# Design review: an antibody Fv against a Marinobacter YHS domain protein

The target, from a Marinobacter YHS domain-containing (seleno)protein: MGVTWRFASAENRAKFETNPEAYAPVYGGYCAWAVSQGYLAKGDPKHWTVRDGKLYLNYNQDIQDRWLADTENFIRLGNENWPAVLER

The starting Fv: VH: EVQLVESGGGVVQPGGSLRLSCAASGFTFKNYHMSWIRQAPGKGLEWVSGIASGGGYAYYRDSVKGRFTISRDNSRKTLYLQMNSLRAEDTAVYYCARSSRLDLFKFAMDYWGQGTTVTVSS VL: DIVMTQTPLSLPVTPGEPASISCRSNQDIDEDDPFNSFEWYLQKPGQSPRLLIYKASNRFSGVPDRFSGSGAGTDFTLRISRVEAEDVGVYYCMQTSLDGATFGQGTKVDIK

Here is the predicted structure of the unmutated complex.
């Protein structure tokens, strides 16, 4: 699994690694950054982040870094676009 | 049918401002990224700015960053470009374009407006 | 900065003959990356641009099958198998990335 240091993630990583079944990814496991942009891309389990009890996935390290740089805004945008983004 | 209609072009002096509008119809506007592209007289195409479908994230070419602001009003199905501190090199036809969702992972500008002309001159 | 370089910049053609346009990027364009894309556009005289090819090789709806795109990485080609008079105009390649989009300089195709 990828590790994000930005959210004091040692504790969050331990929670996830101990109980992975307790965490269903938000946005159906799609890339959180892509959903914030109104598009779909696969989420990579290696690029996970737990925030406020919710599991987010991103496509790769560069995307995860971009998402982490402005996380509150991207979560707000993602929540506004989900699940409508699934309609083609 | 998909339509994009730009307006708001005109003649301004250097240092002036204009606000361009693009009225969209025939598709679910809020689901699409939108872009502004410009073309100076006798020159090629130049991407200027883009905005995410939700409106909260915007992209700019370096030469307009800080001077231009892209925005959208999804309820009015309208894209905007606020252009401040205009320079002679900003003289161009400005096109509004929709970024298509032709592939789950790929985007292309599939519909373009007719363009609106901005002239910056003394 | 990503730079897209088209050759030739001017391409006189005879109807019925094939034509090819090259586009080269100074950086790799990874077609498997969902945030990278490569497209071809045509701007006919007096008209707005229209999409021809997306994802380097896919024809957009309504584009005749005489148009085809190929290439990967840094080298891309648009081919017209048999040029028609209606194909005159300026052809542009474009890349899109997380930082925006860049067009090539354009290739003017005109009848000899």
């Amino acid at each position: 699994m990828g590790v994000t240091w930005r959210f004091a993630s040692a504790e969050n990583r331990a929670k996830f690694e101990t109980n992975p079944e307790a965490y269903a990814p938000v946005y159906g496991g799609y890339c959180a950054w892509a959903v914030s942009q109104g598009y779909l891309a696969k989420g990579d389990p290696k690029h996970w982040t737990v925030r406020d009890g919710k599991l987010y996935l991103n496509y790769n390290q560069d995307i995860q870094d971009r998402w982490l740089a402005d996380t509150e805004n991207f979560i707000r945008l993602g929540n506004e676009n989900w699940p409508a983004v699934l309609e083609r | 049918e998909v339509q994009l209609v730009e307006s708001g072009g005109g003649v301004v002096q250097p240092g002036g401002s204009l606000r361009l509008s693009c009225a969209a119809s025939g598709f679910t506007f809020k689901n699409y990224h939108m872009s502004w592209i410009r073309q100076a007289p006798g020159k090629g195409l130049e991407w200027v700015s883009g905005i995410a479908s939700g409106g909260g994230y915007a992209y700019y070419r370096d030469s307009v960053k800080g001077r231009f602001t892209i925005s959208r009003d999804n309820s009015r199905k309208t894209l905007y470009l606020q252009m401040n501190s205009l320079r002679a090199e900003d003289t161009a036809v400005y096109y509004c374009a929709r970024s298509s969702r032709l592939d789950l992972f790929k985007f292309a500008m599939d519909y373009w407006g007719q363009g609106t002309t901005v002239t910056v001159s003394s | 900065d990503i730079v897209m370089t088209q050759t030739p910049l001017s391409l006189p053609v005879t109807p019925g003959e094939p034509a090819s346009i090259s586009c080269r990027s100074n950086q790799d364009i990874d077609e498997d990356d969902p945030f990278n894309s490569f497209e071809w556009y045509l701007q006919k005289p007096g008209q707005s641009p229209r999409l021809l090819i997306y994802k380097a090789s896919n024809r957009f709806s309504g584009v005749p099958d005489r148009f085809s795109g190929s290439g990967a990485g840094t080298d891309f080609t648009l081919r017209i198998s048999r040029v028609e008079a209606e194909d005159v105009g300026v052809y542009y390649c474009m890349q899109t990335s997380l930082d925006g989009a860049t067009f090539g300089q354009g290739t003017k195709v005109d009848i000899k």

Numbering runs sequentially along each chain, not by an antibody scheme. Every structure and binding change here comes from a prediction model, and none is measured.

At the start, heavy-chain CDR-H1 and CDR-H2 meet the target's helical Gln37, while CDR-H3 lies along its Tyr39–Ala41 loop and reaches Val85 and Glu87. The light chain covers target Trp33, Ala34, Ala41, Tyr59, Ile63 and Arg66.

## 1. Substitutions in CDR-H2 and CDR-L1

Heavy-chain Gly54 to Asn and Gly56 to Trp come with light-chain Asp33 to Lys and Pro34 to Ile. Pro34 packs against target Ala41 and Tyr59, and the others only graze the target.

The bottom line is poorer predicted binding. No reliable pose emerges, so no single substitution can be blamed.

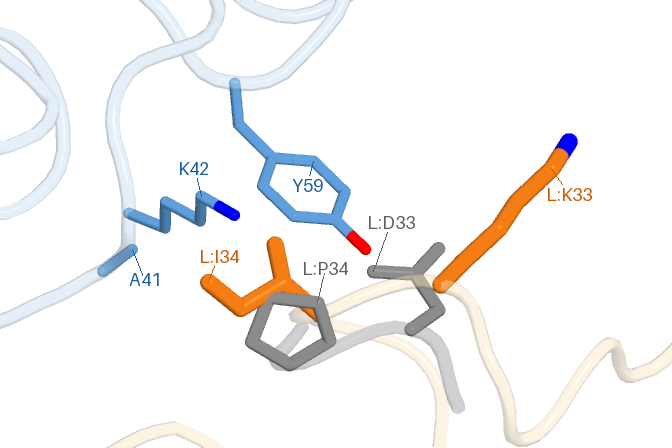
Light-chain Pro34 to Ile and Asp33 to Lys near target Ala41, Lys42 and Tyr59, with old side chains gray, new ones orange and target residues blue. Here and below, any dashes link polar atoms that lie close in one sampled model; the text goes by what most predictions agree on, which may be fewer bonds.

## 2. Light-chain Phe35 to Leu

This CDR-L1 ring lies against target Trp33, Ala34, Tyr59 and Ile63.

According to the model, the substitution decreases binding. The pose is uncertain, but leucine probably fills this broad, partly aromatic patch less well.

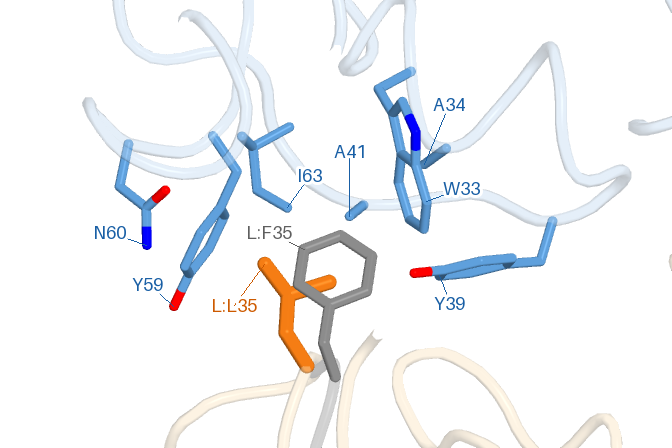
Light-chain Phe35 to Leu among target Trp33, Ala34, Tyr59 and Ile63.

## 3. Substitutions in CDR-H1, CDR-H2 and CDR-L3

Heavy-chain His33 to Tyr, Gly56 to Phe and Tyr59 to Asp join light-chain Leu98 to Ile. His33 and Tyr59 hydrogen-bond to target Gln37, Gly56 skims Asn73 and Leu77, and Leu98 touches Trp33, Ile63 and Arg66.

Against the best design so far, the predicted hold is looser. The model cannot place this variant confidently, leaving the cause open.

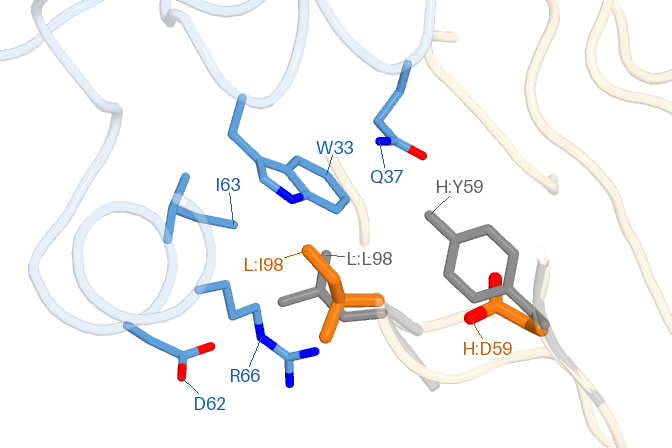
Light-chain Leu98 to Ile and heavy-chain Tyr59 to Asp, overlaid on the earlier pose near target Trp33, Gln37, Ile63 and Arg66.

## 4. Heavy-chain Phe107 to Tyr

Phe107, in CDR-H3, rests on target Tyr39.

With this substitution, the expected result is better binding, and it carries forward. Tyrosine keeps the packing and hydrogen-bonds to the target's Leu40 backbone, which probably anchors the loop. Elsewhere, heavy-chain Asn31 and Tyr32 engage target Glu87 and Arg88, while light-chain Asp99 loses its salt bridge to Arg66.

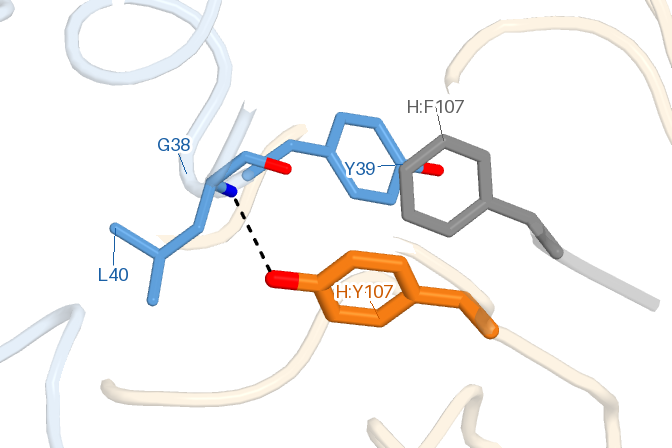
Heavy-chain Phe107 to Tyr beside target Tyr39 and Leu40.

## 5. Light-chain Asp33 to Tyr

Asp33, in CDR-L1, only brushes target Tyr59.

On balance, predicted binding is unaffected, and Asp33 stays. The new ring packs against Tyr59, but that contact apparently adds little.

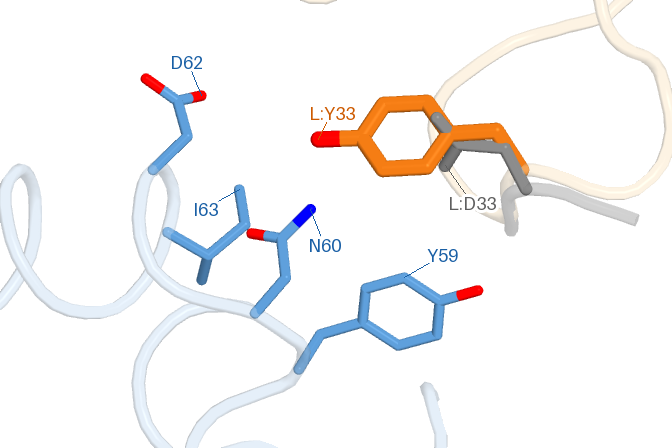
Light-chain Asp33 to Tyr near target Tyr59.

## 6. Heavy-chain Phe105 to Tyr

This CDR-H3 ring covers target Tyr30, Leu40, Ala41 and Lys42.

The model indicates increased binding, and the substitution is kept. Tyrosine packs against Leu40 and Ala41 without a new hydrogen bond, so the contacts do not explain the gain.

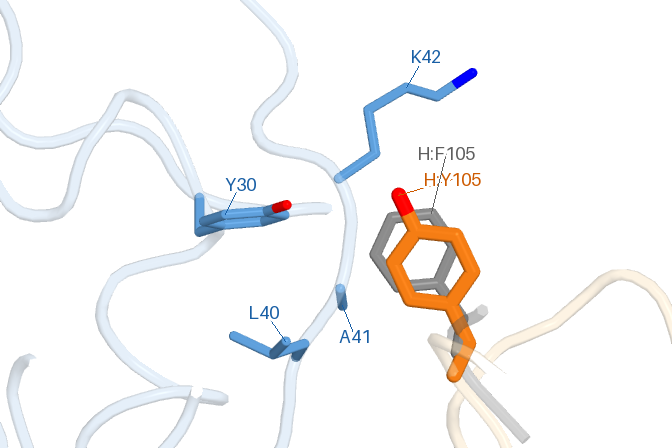
Heavy-chain Phe105 to Tyr beside target Tyr30, Leu40, Ala41 and Lys42.

## 7. Substitutions in CDR-H1, CDR-H3 and CDR-L1

Heavy-chain His33 to Val and Ser99 to Ile accompany light-chain Pro34 to Asp. His33 hydrogen-bonds to the target backbone at Gln37 and Gly38, Ser99 has no steady contact, and Pro34 sits against Ala41 and Tyr59.

The modelled hold is firmer than that of the best design so far, and all three carry forward. Val33 keeps histidine's packing on target Gly38 and Tyr39 without its hydrogen bonds, and Ile99 grazes Tyr39. Asp34 forms a salt bridge with target Lys42 and hydrogen-bonds to its backbone, while its own backbone bonds to Tyr59. That network is a plausible cause, though this step does not isolate it.

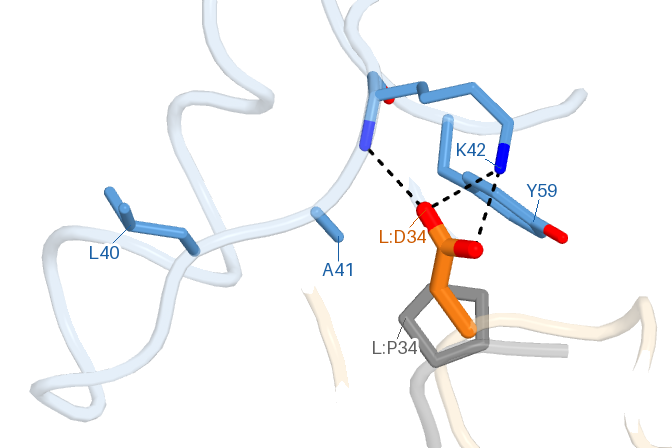
Light-chain Pro34 to Asp near target Ala41, Lys42 and Tyr59.

## 8. Substitutions in CDR-H2 and CDR-L3

Heavy-chain Ala52 to Phe comes with light-chain Thr96 to Arg, Gly100 to Ser and Ala101 to Ser. Only Ala52 has a steady contact, with target Gln37.

Taking these on should, by prediction, improve binding, and all four are kept. Phe52 spans target Gln37 and Tyr39, Arg96 brushes Tyr39, and the serines stay clear. Heavy-chain residues 53–55 gain hydrogen bonds to the target backbone at Ser36 and Gln37. CDR-H2 may be better seated, but the credit belongs to the group.

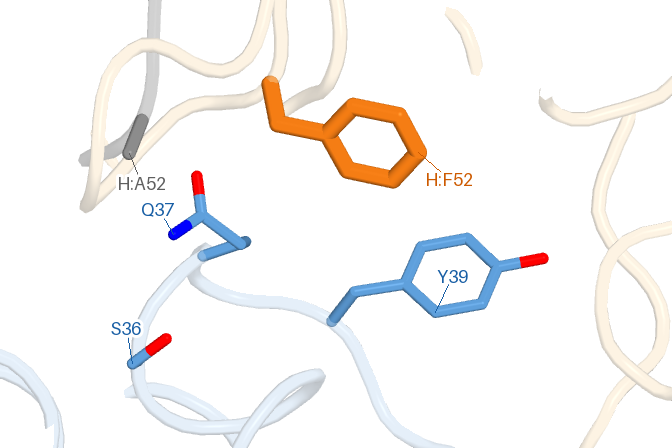
Heavy-chain Ala52 to Phe beside target Ser36, Gln37 and Tyr39.

## 9. Heavy-chain Tyr105 to Phe

Tyr105 now contacts target Tyr30, Leu40, Ala41 and Lys42.

The net result is no change in predicted binding, so Tyr105 remains. Phenylalanine makes the same contacts, suggesting that the hydroxyl is dispensable in this background despite step 6.

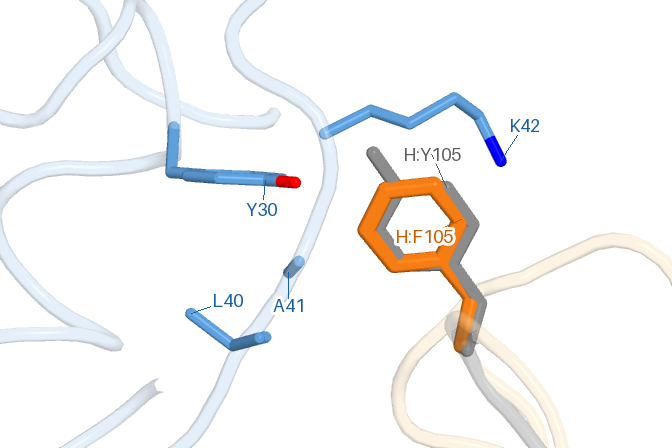
Heavy-chain Tyr105 to Phe against target Tyr30, Leu40, Ala41 and Lys42.

## 10. Heavy-chain Gly55 to Ile

The backbone of this CDR-H2 glycine hydrogen-bonds to target Ser36 and Gln37.

According to the model, binding is unaffected, and Gly55 stays. Isoleucine reaches target Leu77, while the loop loses several hydrogen bonds to Ser36 and Gln37. Hydrophobic packing may offset that loss.

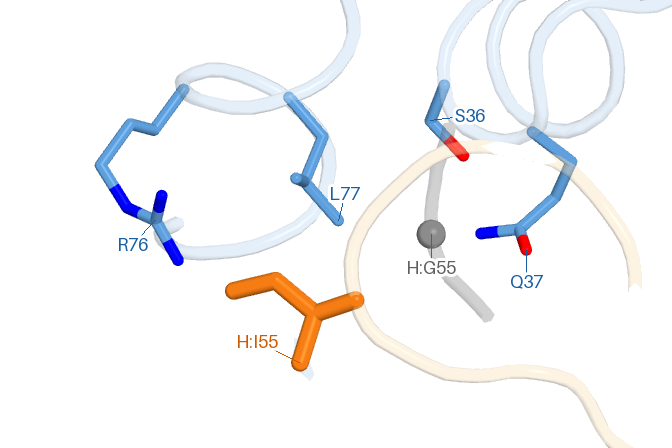
Heavy-chain Gly55 to Ile near target Ser36, Gln37 and Leu77.

## 11. Substitutions in CDR-H3, CDR-L1 and CDR-L3

Heavy-chain Leu104 to Asn and Tyr105 to Phe join light-chain Phe35 to Ile and Leu98 to Phe. Leu104 skims target Tyr30 and Leu40, which Tyr105 also covers. Phe35 contacts Trp33, Ala34, Tyr39, Ala41, Tyr59 and Ile63, and Leu98 touches Trp33.

Beside the best design so far, the predicted hold is far looser. Asn104 loses contact, and Ile35 retains only target Tyr59, although Phe98 adds Tyr39 and Ile63. Since Phe105 alone is neutral and Leu35 alone weakens predicted binding, losing the Phe35 ring is the leading suspect.

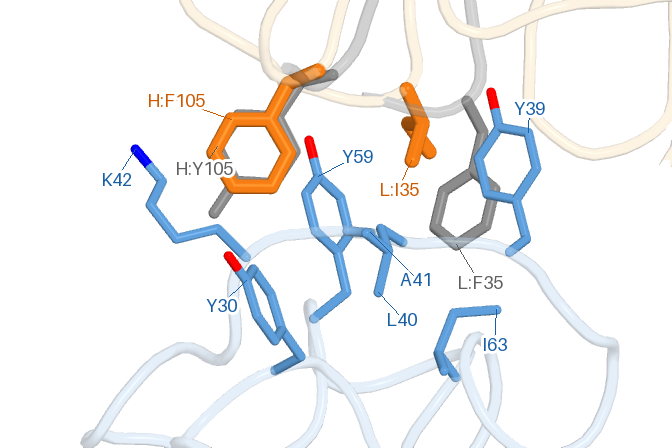
Light-chain Phe35 to Ile and heavy-chain Tyr105 to Phe around target Tyr30, Leu40, Ala41 and Tyr59.

## 12. Substitutions in CDR-H2 and CDR-L3

Heavy-chain Phe52 to Tyr and Tyr57 to Phe accompany light-chain Asp99 to Thr. Phe52 lies against target Gln37 and Tyr39, Tyr57 meets Trp33 and Gln37, and Asp99 grazes Arg66.

With these in place, no change in binding is expected, and none is kept. Tyr52 preserves its packing, Phe57 touches target Trp33 and Arg66, and Thr99 loses contact. Retaining both rings probably helps, even as some CDR-H2 hydrogen bonds disappear.

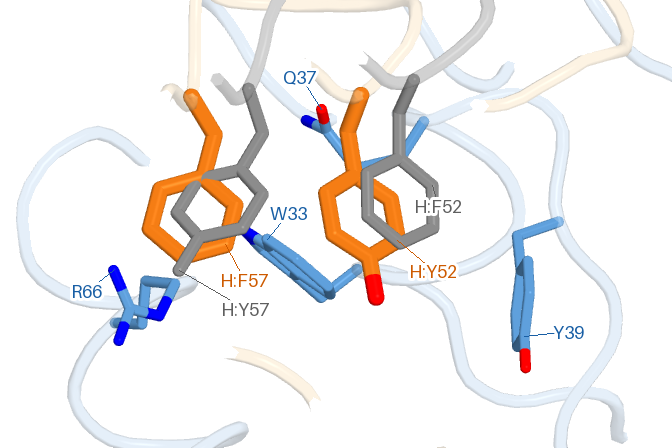
Heavy-chain Tyr57 to Phe and Phe52 to Tyr near target Trp33, Gln37, Tyr39 and Arg66.

## 13. Light-chain Asp33 to Ser

Asp33 now packs against target Tyr59.

Overall, computed binding is about the same, so Asp33 stays. Serine only brushes Tyr59, and light-chain Asp32 loses its hydrogen bond there. As in step 5, the side chain seems to matter little.

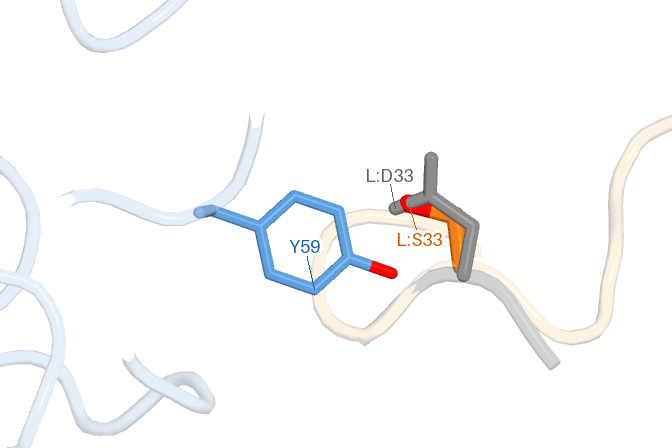
Light-chain Asp33 to Ser beside target Tyr59.

## 14. Light-chain Leu98 to Met

Leu98, in CDR-L3, rests on target Trp33.

The model leaves binding essentially unchanged, and Leu98 remains. Methionine also reaches target Ile63, while light-chain Asp32 loses its bond to Tyr59. Either hydrophobic side chain appears adequate.

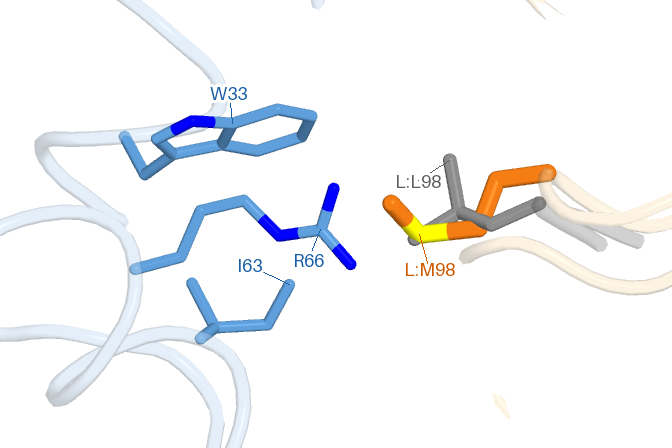
Light-chain Leu98 to Met near target Trp33, Ile63 and Arg66.

## 15. Substitutions in CDR-H1, CDR-H3 and CDR-L1

Heavy-chain Asn31 to Met, Tyr105 to Thr and Tyr107 to Gly come with light-chain Asp33 to Pro. Asn31 skims target Gly38, Ala84 and Glu87, the tyrosines cover Tyr30 and Tyr39–Lys42, and Asp33 meets Tyr59.

Relative to the best design so far, the modelled hold is much looser. Thr105 packs only against target Leu40, with a backbone bond to Tyr39, and Gly107 has no steady contact. Met31 and Pro33 touch lightly. Removing both rings probably does most of the damage, though neither removal is tested alone.

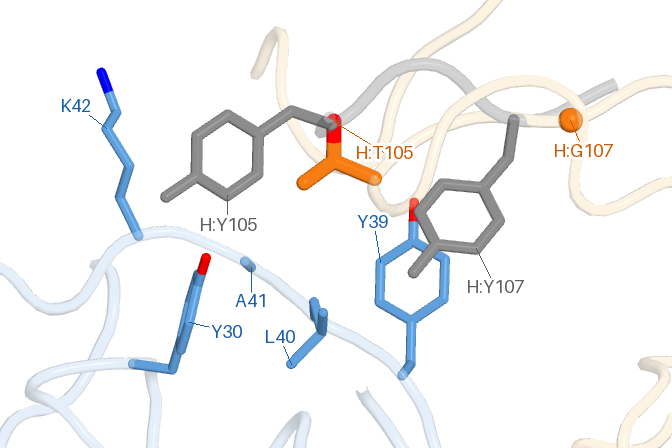
Heavy-chain Tyr105 to Thr and Tyr107 to Gly along target Tyr30 and Tyr39–Lys42.

## 16. Light-chain Asp34 to Trp

Asp34 pairs with target Lys42 and hydrogen-bonds through its backbone to Tyr39 and Tyr59.

Adopting tryptophan would bring a large predicted loss of binding. It packs against target Ala41, Tyr59 and Ile63 but forms none of those polar bonds, and light-chain Phe35 loses Trp33, Ala34 and Ala41. Its bulk probably displaces that neighbor, compounding the lost salt bridge.

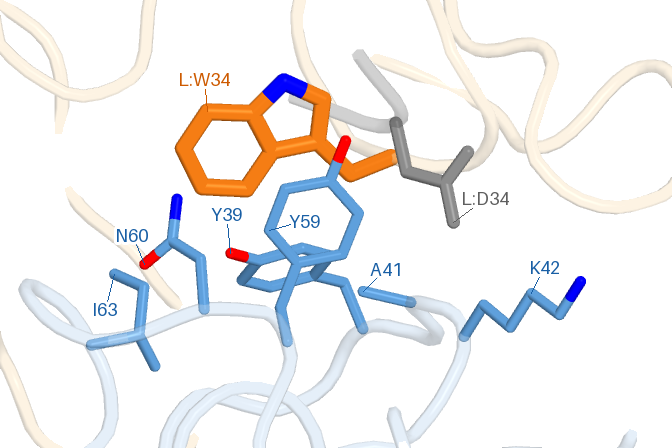
Light-chain Asp34 to Trp among target Tyr39, Ala41, Lys42, Tyr59 and Ile63.

## The best design and what the target wants

The best design comes from step 8 and includes the substitutions from steps 4, 6 and 7. Its predicted binding is far better than the starting Fv's, with a confidently modelled interface.

Its sequence: VH: EVQLVESGGGVVQPGGSLRLSCAASGFTFKNYVMSWIRQAPGKGLEWVSGIFSGGGYAYYRDSVKGRFTISRDNSRKTLYLQMNSLRAEDTAVYYCARISRLDLYKYAMDYWGQGTTVTVSS VL: DIVMTQTPLSLPVTPGEPASISCRSNQDIDEDDDFNSFEWYLQKPGQSPRLLIYKASNRFSGVPDRFSGSGAGTDFTLRISRVEAEDVGVYYCMQRSLDSSTFGQGTKVDIK

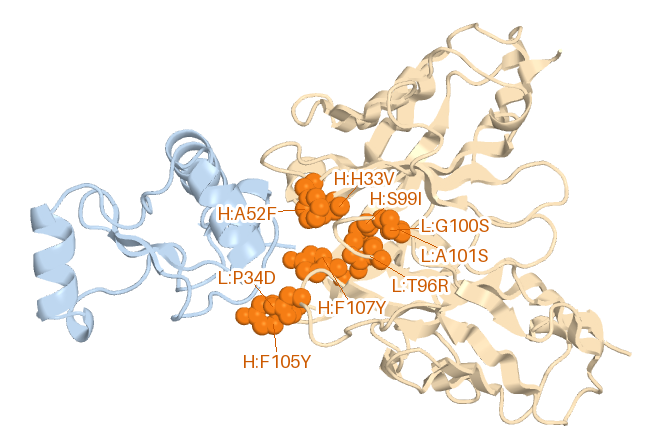
The final complex, with the target pale blue, the binder pale orange and side chains that differ from the start as orange spheres.

The predictions favor aromatic rings along the target's Tyr39–Lys42 loop: tyrosine at heavy-chain 107 to bond with the Leu40 backbone, and tyrosine or phenylalanine at 105. In the light chain, they favor Phe35 on the patch around target Trp33, Tyr59 and Ile63, beside a small, acidic Asp34 facing Lys42.

Rings at heavy-chain 52 and 57 seem to suit target Gln37, Tyr39 and Trp33, with or without hydroxyls. Heavy-chain 55 and light-chain 33 and 98 tolerate the single substitutions tried, without predicted gain. The modelled results argue against aliphatic replacements for light-chain Phe35, tryptophan at light-chain 34, and stripping the rings from heavy-chain 105 and 107.